The site on this target, a DNA repair protein (or possibly one domain of it), posed a mixed chemical problem. Its helices carried aromatic and aliphatic side chains among many acidic ones, so a binder had to cover greasy surface while leaving the charges either paired or in water.

Target sequence: MRQRDPNDPDPSSIPMIRENEMIPKEARIDVALEKYLAATPSLQEEISDLSPQEQKQQAQWAFEDEAESRGIEPWELVLELVAESPEELKAMRLEVHQEVAEALGMDLQDYLELNEIDD

Starting minibinder, 94 residues: SNKPLTEEEKQELLRLLMSLVRAARERPGEAAKKLIRMISKAAKGIDEGGISTVRDGERALAEIRAGIEKHFGDDRELAELIERARDVVRRAAQ

Computed backbone of the complex, before any changes:
């Protein structure tokens, strides 16, 4: 099920993603935060009496702390949580690297080598 | 400040970071490669949302400027390019 429903779809009945669909980039952080909270019931309890806005902020800070503790960037943790297979994770990471390489005017292979990225 | 960078400001920063990479690639040595890695990290942050505010931009560009001063202190081209990037963020703060 996608977050944007311009019609009157059944929001609870649609499979989240078909096997060959990736979650759109702009929706990934919200999906990742939902999965992170689902996996951390102690955090959910700790923040349960806060407003929804405060809960989201606390979840965001905890998520960032988790990425830091793993030695990765928050965007990397997002991809680890939203990808449904190792192959999808690799494709999503390569997508990020390709976008940055293009923005910097670099061939993808040169970008990967200079930045010491094992993809 | 926590003021958001606009999409136009982010695109201008990316163009200046591309110019910095191009310039750094003309210099030899490991210091130039390290500088390119710092620039790549900033570009990645702009692209993926880790650099979204004036404060984020100031912090990232200060790191790059410090690397240029440390390893390329007499290099006018690199100094000019990083200062142009910092000007984008400075104007955004206004």
């Amino acid at each position: 099920m996608r977050q944007r429903d311009p019609n009157d779809p059944d929001p609870s009945s649609i499979p989240m993603i078909r096997e060959n669909e990736m979650i759109p980039k702009e929706a990934r952080i919200d999906v990742a935060l939902e999965k992170y909270l689902a996996a951390t019931p102690s955090l959910q309890e700790e923040i349960s009496d806060l407003s929804p806005q405060e809960q989201k902020q606390q979840a965001q800070w905890a998520f960032e702390d988790e990425a830091e503790s793993r030695g990765i960037e928050p965007w990397e943790l997002v991809l680890e949580l939203v990808a449904e297979s190792p192959e999808e994770l690799k494709a999503m990471r390569l997508e990020v690297h390709q976008e940055v390489a293009e923005a910097l005017g670099m061939d993808l292979q040169d970008y990967l080598e200079l930045n010491e990225i094992d993809d | 400040s926590n003021k958001p960078l606009t999409e136009e400001e982010k695109q201008e920063l990316l163009r200046l970071l591309m110019s910095l990479v191009r310039a750094a690639r003309e210099r030899p040595g490991e210091a130039a490669k390290k500088l390119i890695r710092m620039i790549s990290k900033a570009a990645k942050g702009i692209d993926e949302g880790g650099i979204s505010t004036v404060r984020d931009g100031e912090r990232a560009l200060a790191e790059i400027r410090a690397g240029i001063e440390k390893h390329f202190g007499d290099d006018r081209e690199l100094a000019e390019l990083i200062e142009r990037a910092r000007d984008v963020v400075r104007r955004a703060a206004q």

All structures and outcomes below are computed predictions, with no experimental check. Each mutant was made from the incumbent, meaning the best design up to that point, and its mutations were kept only if it ranked higher.

## Mutant 1: E8A and M18A

For the binder carrying E8A and M18A in helix 1, predicted association was on par with the starting design. Position 8 had no consistent target contact either way. M18 had rested against target L104 and G105, and alanine still reached L104, so the long side chain seemed dispensable.

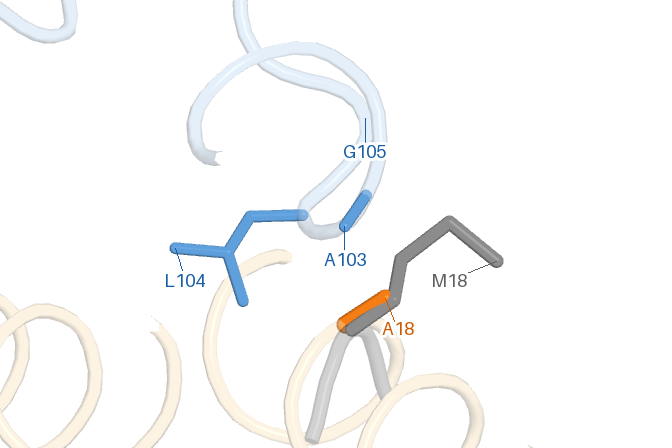
M18A near target A103, L104 and G105, with the old side chain gray, the new one orange and target residues blue. Each close-up shows one of several predicted models, with close polar atoms joined by dashes; only those that persist from model to model count as bonds in the text.

## Mutant 2: L17Y and K44R

Computationally, the binder carrying L17Y and K44R bound more favorably, and it became the incumbent. Position 17, in helix 1, only grazed target L104 before and after. In helix 2, R44 kept the lysine's contacts with target W75 and V100 and added hydrogen bonds to Y111 and N115, while binder K41 gained a salt bridge to target E73. Arginine's broad guanidinium can bridge several acceptors, a plausible source of the gain, although the mutations came together.

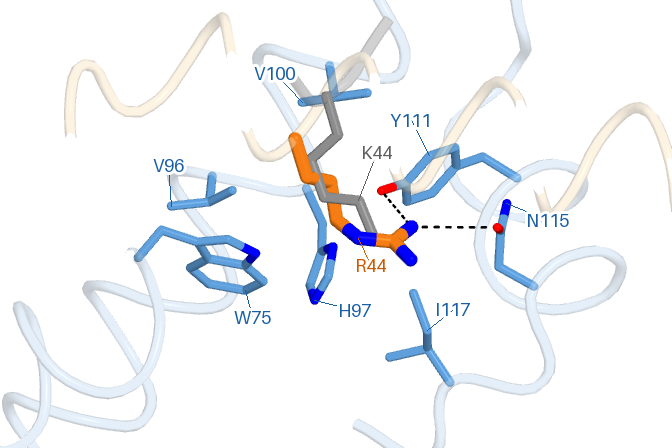
K44R among target W75, V100, Y111 and N115.

## Mutant 3: R55V

With R55V in helix 3, the complex was predicted to form as readily as before. The arginine had only brushed target W61, and valine made no lasting contact, so there was apparently little to lose.

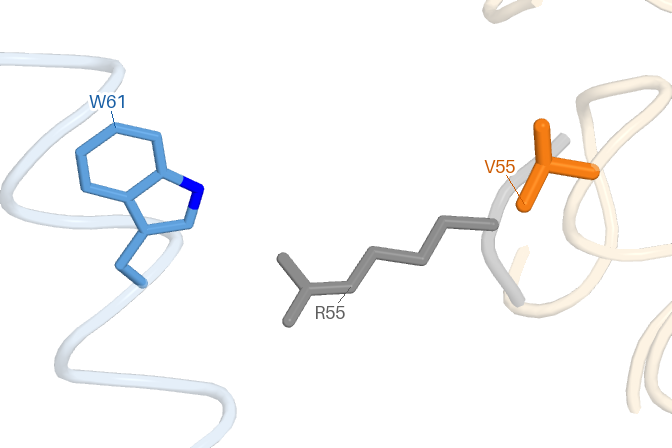
R55V shown with target W61.

## Mutant 4: D56E

After D56E, also in helix 3, modelled affinity held. Both acids sat near target E64, so the extra methylene left the like-charge pairing in place.

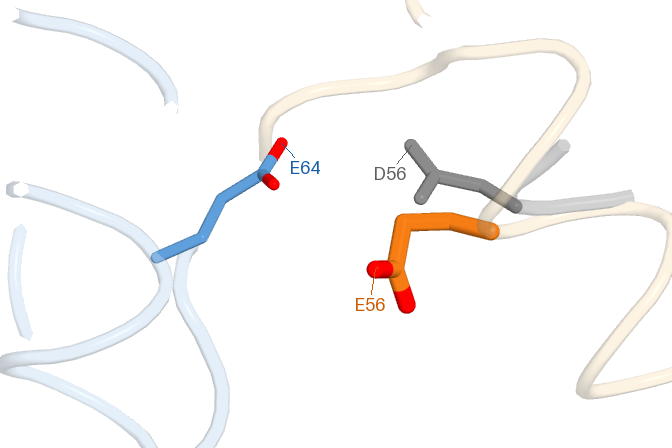
D56E beside target E64.

## Mutant 5: R55E

With R55E in place, predicted binding was about the same as the incumbent's. The glancing contact with target W61 disappeared. Elsewhere, binder L14 and M18 picked up target A103 and G105 respectively, and binder R44 replaced K41 as the salt-bridge partner of target E73. Having accepted positive, neutral and negative side chains, position 55 looked peripheral.

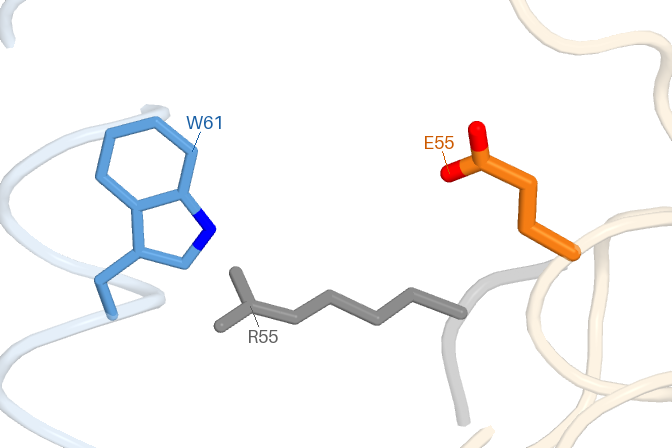
R55E shown with target W61.

## Mutant 6: G45I

Computed binding held with G45I in helix 2. Glycine had scarcely reached target W75, whereas isoleucine lay against target E73. Hydrocarbon set beside a carboxylate probably offered little hydrophobic reward.

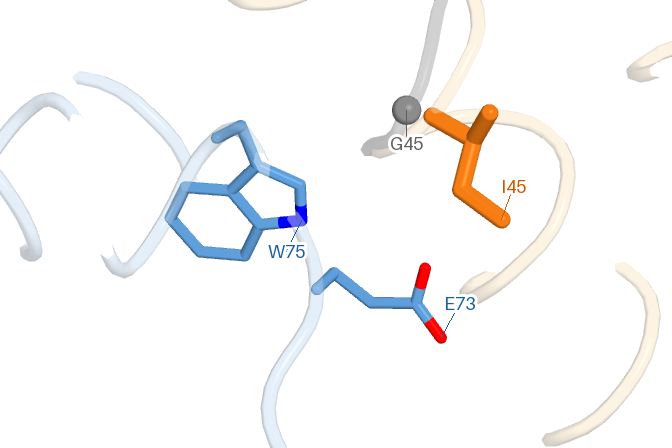
G45I near target E73 and W75.

## Mutant 7: S40Q

For the binder carrying S40Q in helix 2, predicted association was disfavored relative to the incumbent. Glutamine kept serine's hydrogen bond to target N115 and added contacts with L104, M106 and Y111. However, binder R37 lost its contact with target N115 and its hydrogen bond to the L114 backbone. The larger side chain may have crowded a spot that serine already fitted.

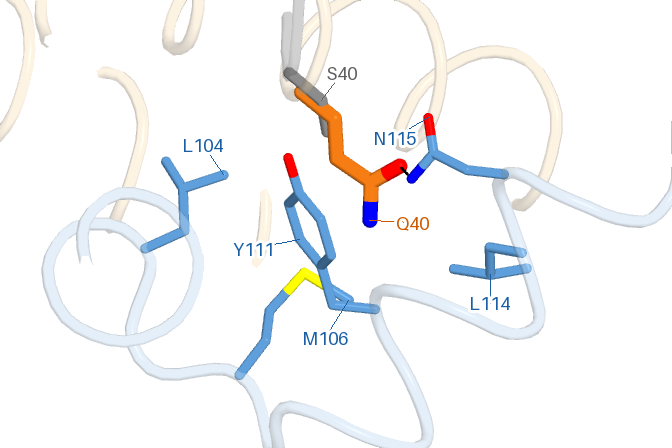
S40Q among target L104, M106, Y111, L114 and N115.

## Mutant 8: M18A and D47L

In the calculation, the binder with M18A and D47L bound comparably to the incumbent. A18 again retained target L104. In helix 2, D47 had made a salt bridge and a backbone hydrogen bond with target K25, but sat near the negative E99. Leucine gave up those bonds and lay against target E99 and V100, so relief of repulsion may have offset the lost attraction.

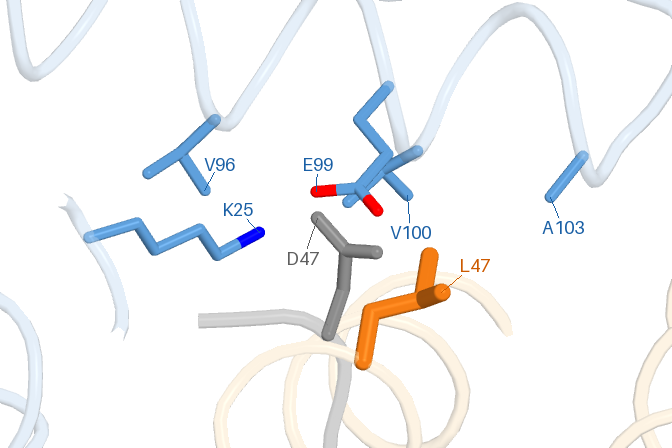
D47L near target K25, E99 and V100.

## Mutant 9: N2Y and Y17L

After N2Y and Y17L, the complex was expected to form just as readily. Binder N2, in the N-terminal loop, had hydrogen-bonded to target Q57, and tyrosine found no stable partner. The restored L17 skimmed target L104 as Y17 had. This pointed to K44R as the useful half of mutant 2, though N2Y kept it from being a clean test.

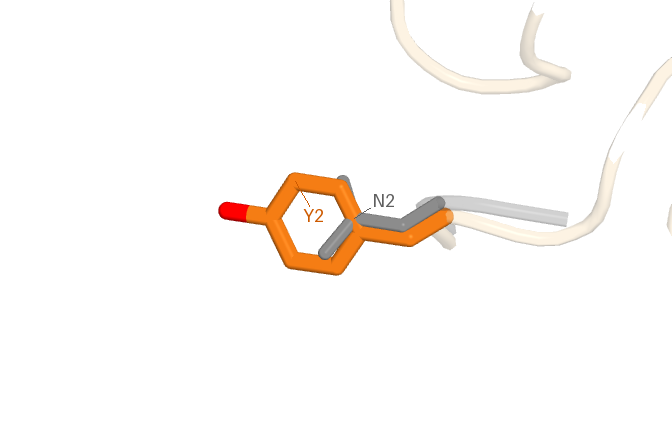
N2Y, with the old binder laid onto the new pose and no target residue close enough to draw.

## Mutant 10: R25Y and I51R

Predicted affinity held after R25Y and I51R. Binder position 25, in helix 1, traded a salt bridge with target D110 for contact with M106. Binder loop residue I51 had nestled against target I29, F63 and E64, while arginine only grazed I29, Q57 and Q60. Binder D47 also lost target V100. The contacts did not explain why these losses were tolerated.

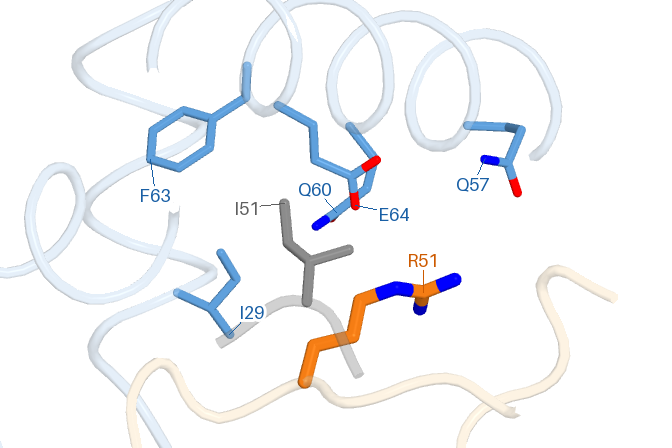
I51R near target I29, Q57, Q60, F63 and E64.

## Mutant 11: M18V and K41R

With M18V and K41R in place, modelled binding was weaker than the incumbent's. V18 still met target L104. In helix 2, R41 kept the salt bridge to target E73 but lost the lysine's close packing against it. That small difference hardly explained the drop, and neither mutation could be blamed alone.

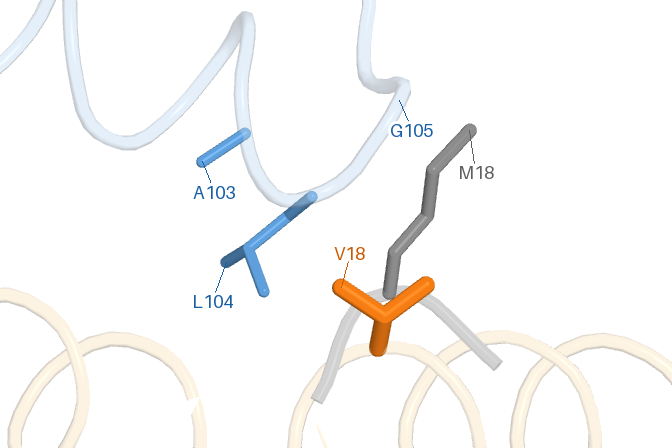
M18V beside target A103, L104 and G105.

## Mutant 12: G50F

Predicted binding improved with G50F, making this mutant the incumbent. The glycine, in the loop after helix 2, had made only faint contact with target I29. Phenylalanine settled against target I29, F63, E64, P74, W75 and V78. Burying a ring in this largely hydrophobic patch was the likely benefit. Alongside it, binder R44 took over the salt bridge to target E73 from binder K41.

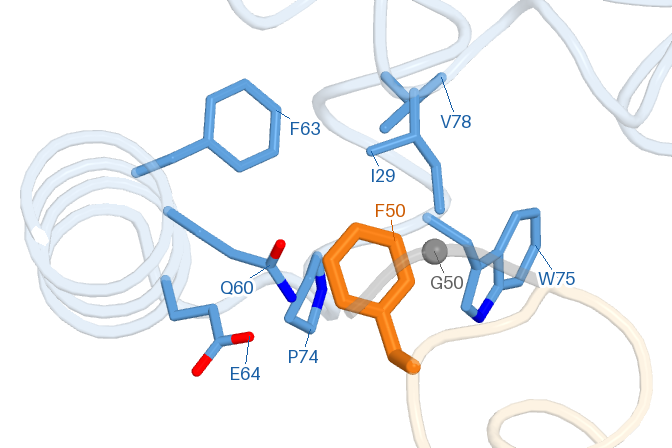
G50F among target I29, F63, E64, P74, W75 and V78.

## Mutant 13: E48L

For the binder carrying E48L in helix 2, association was predicted to be disfavored. Glutamate had formed a salt bridge with target K25 and leaned on W75 and V96, close to the like charge of E99. Leucine touched target K25, W75, L79 and V96 but could not pair with the lysine. Placing hydrocarbon bulk against that charge may have cost more than the packing returned.

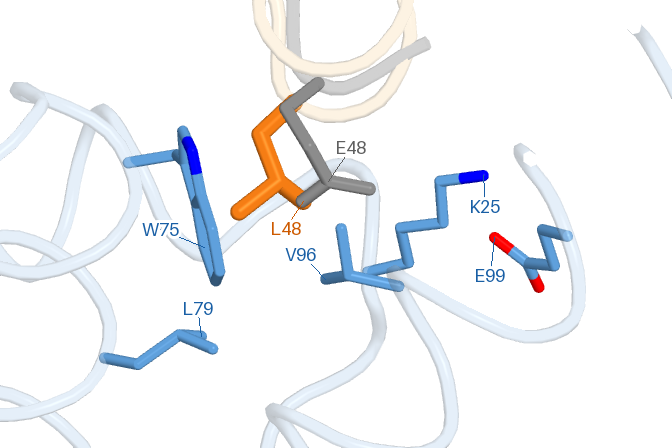
E48L near target K25, W75, L79, V96 and E99.

## Mutant 14: R37K and E48D

Computationally, the binder with R37K and E48D bound less favorably than the incumbent. In helix 2, K37 kept the salt bridge to target E116 and contact with N115 but lost the hydrogen bond to the L114 backbone. The shorter D48 retained target W75 while losing K25 and V96, and binder F50 lost its own contact with target W75. Both swaps preserved charge, so geometry probably mattered, but their effects were not separated.

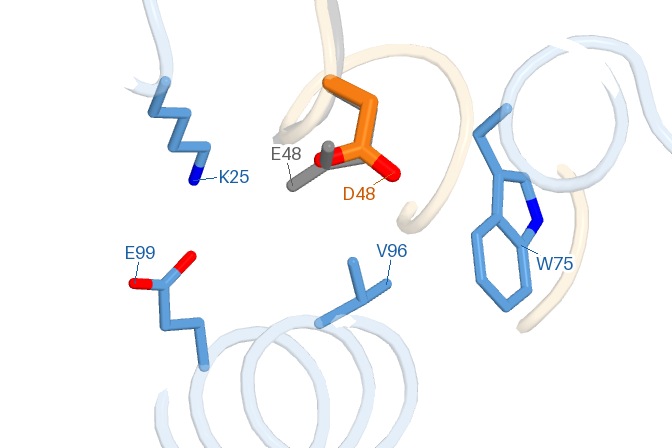
E48D near target K25, W75, V96 and E99.

## Mutant 15: R25K and D47L

With R25K and D47L, the modelled complex formed as readily as the incumbent's. The binder's new lysine preserved the salt bridge to target D110. L47 again exchanged the bonds to target K25 for contact with E99 while keeping V100, apparently an even trade.

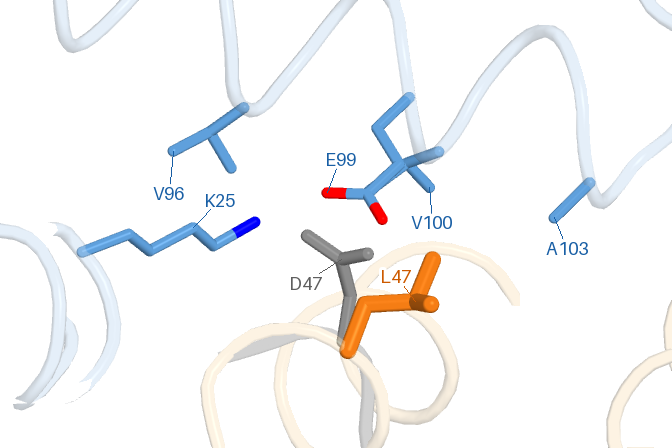
D47L beside target K25, E99 and V100.

## Mutant 16: R37P

Following R37P, computed affinity held. Arginine's hydrogen bond to the target L114 backbone and its salt bridge to E116 vanished, leaving proline only lightly touching L114 and N115. Since proline also tends to disturb helices, this was surprising. New contacts from binder R25 and I36 to target D110 and M106 may have compensated. Lost R37 bonds alone therefore seemed unlikely to explain mutants 7 and 14.

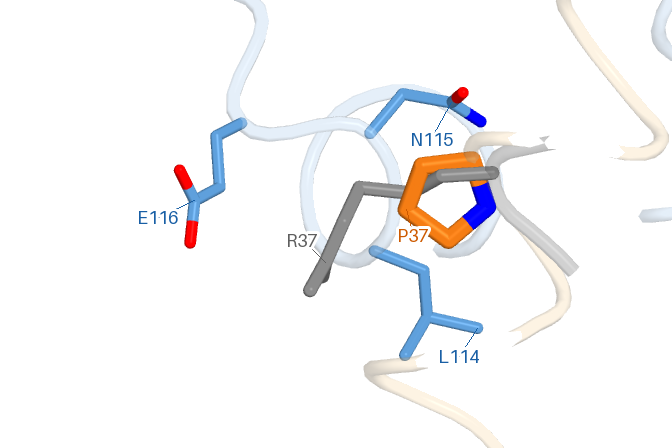
R37P near target L114, N115 and E116.

## Mutant 17: E48G

With E48G in place, predicted binding was about the same as the incumbent's. Glycine lost the salt bridge to target K25 and merely brushed I29 and W75, but it also removed a negative charge near target E99. The bridge thus appeared dispensable, and an ill-fitting side chain here may have been costlier than none.

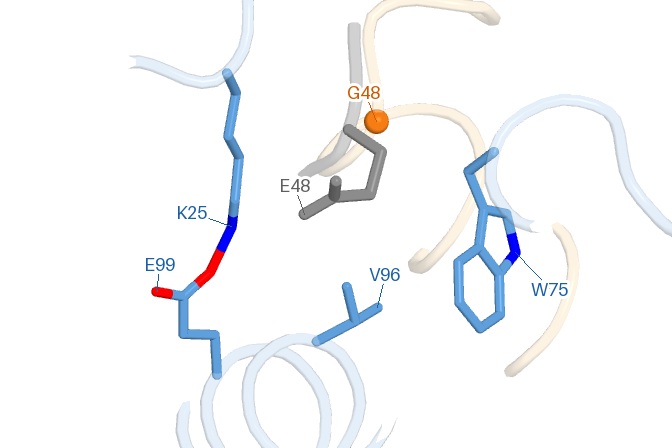
E48G near target K25, W75, V96 and E99.

## The resulting design

The best design was mutant 12, carrying L17Y, K44R and G50F. It was predicted to bind far better than the start, and its interface was modelled with confidence.

Final sequence: SNKPLTEEEKQELLRLYMSLVRAARERPGEAAKKLIRMISKAARGIDEGFISTVRDGERALAEIRAGIEKHFGDDRELAELIERARDVVRRAAQ

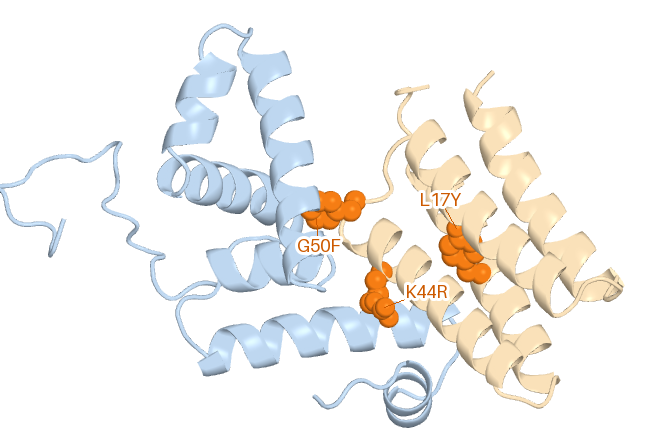
The final complex, with the target pale blue, the binder pale orange and side chains that differ from the start as orange spheres.

## What this target wanted

The predictions favored a large hydrophobic ring at binder position 50, filling the target patch around I29, F63, P74, W75 and V78. They also appeared to favor arginine at 44, lying across target W75 and V100 with its tip engaging E73, Y111 and N115. At binder position 40, a small serine bonded to target N115 was preferred. Binder M18, V21 and A43 supplied nonpolar cover for target L104, though alanine sufficed at 18.

The salt bridges from binder positions 25, 37, 47 and 48 suited the target's charges, but each could be lost in some mutant without a predicted penalty. The changes to avoid were glutamine at 40, leucine at 48, and the seemingly conservative pairs M18V with K41R and R37K with E48D.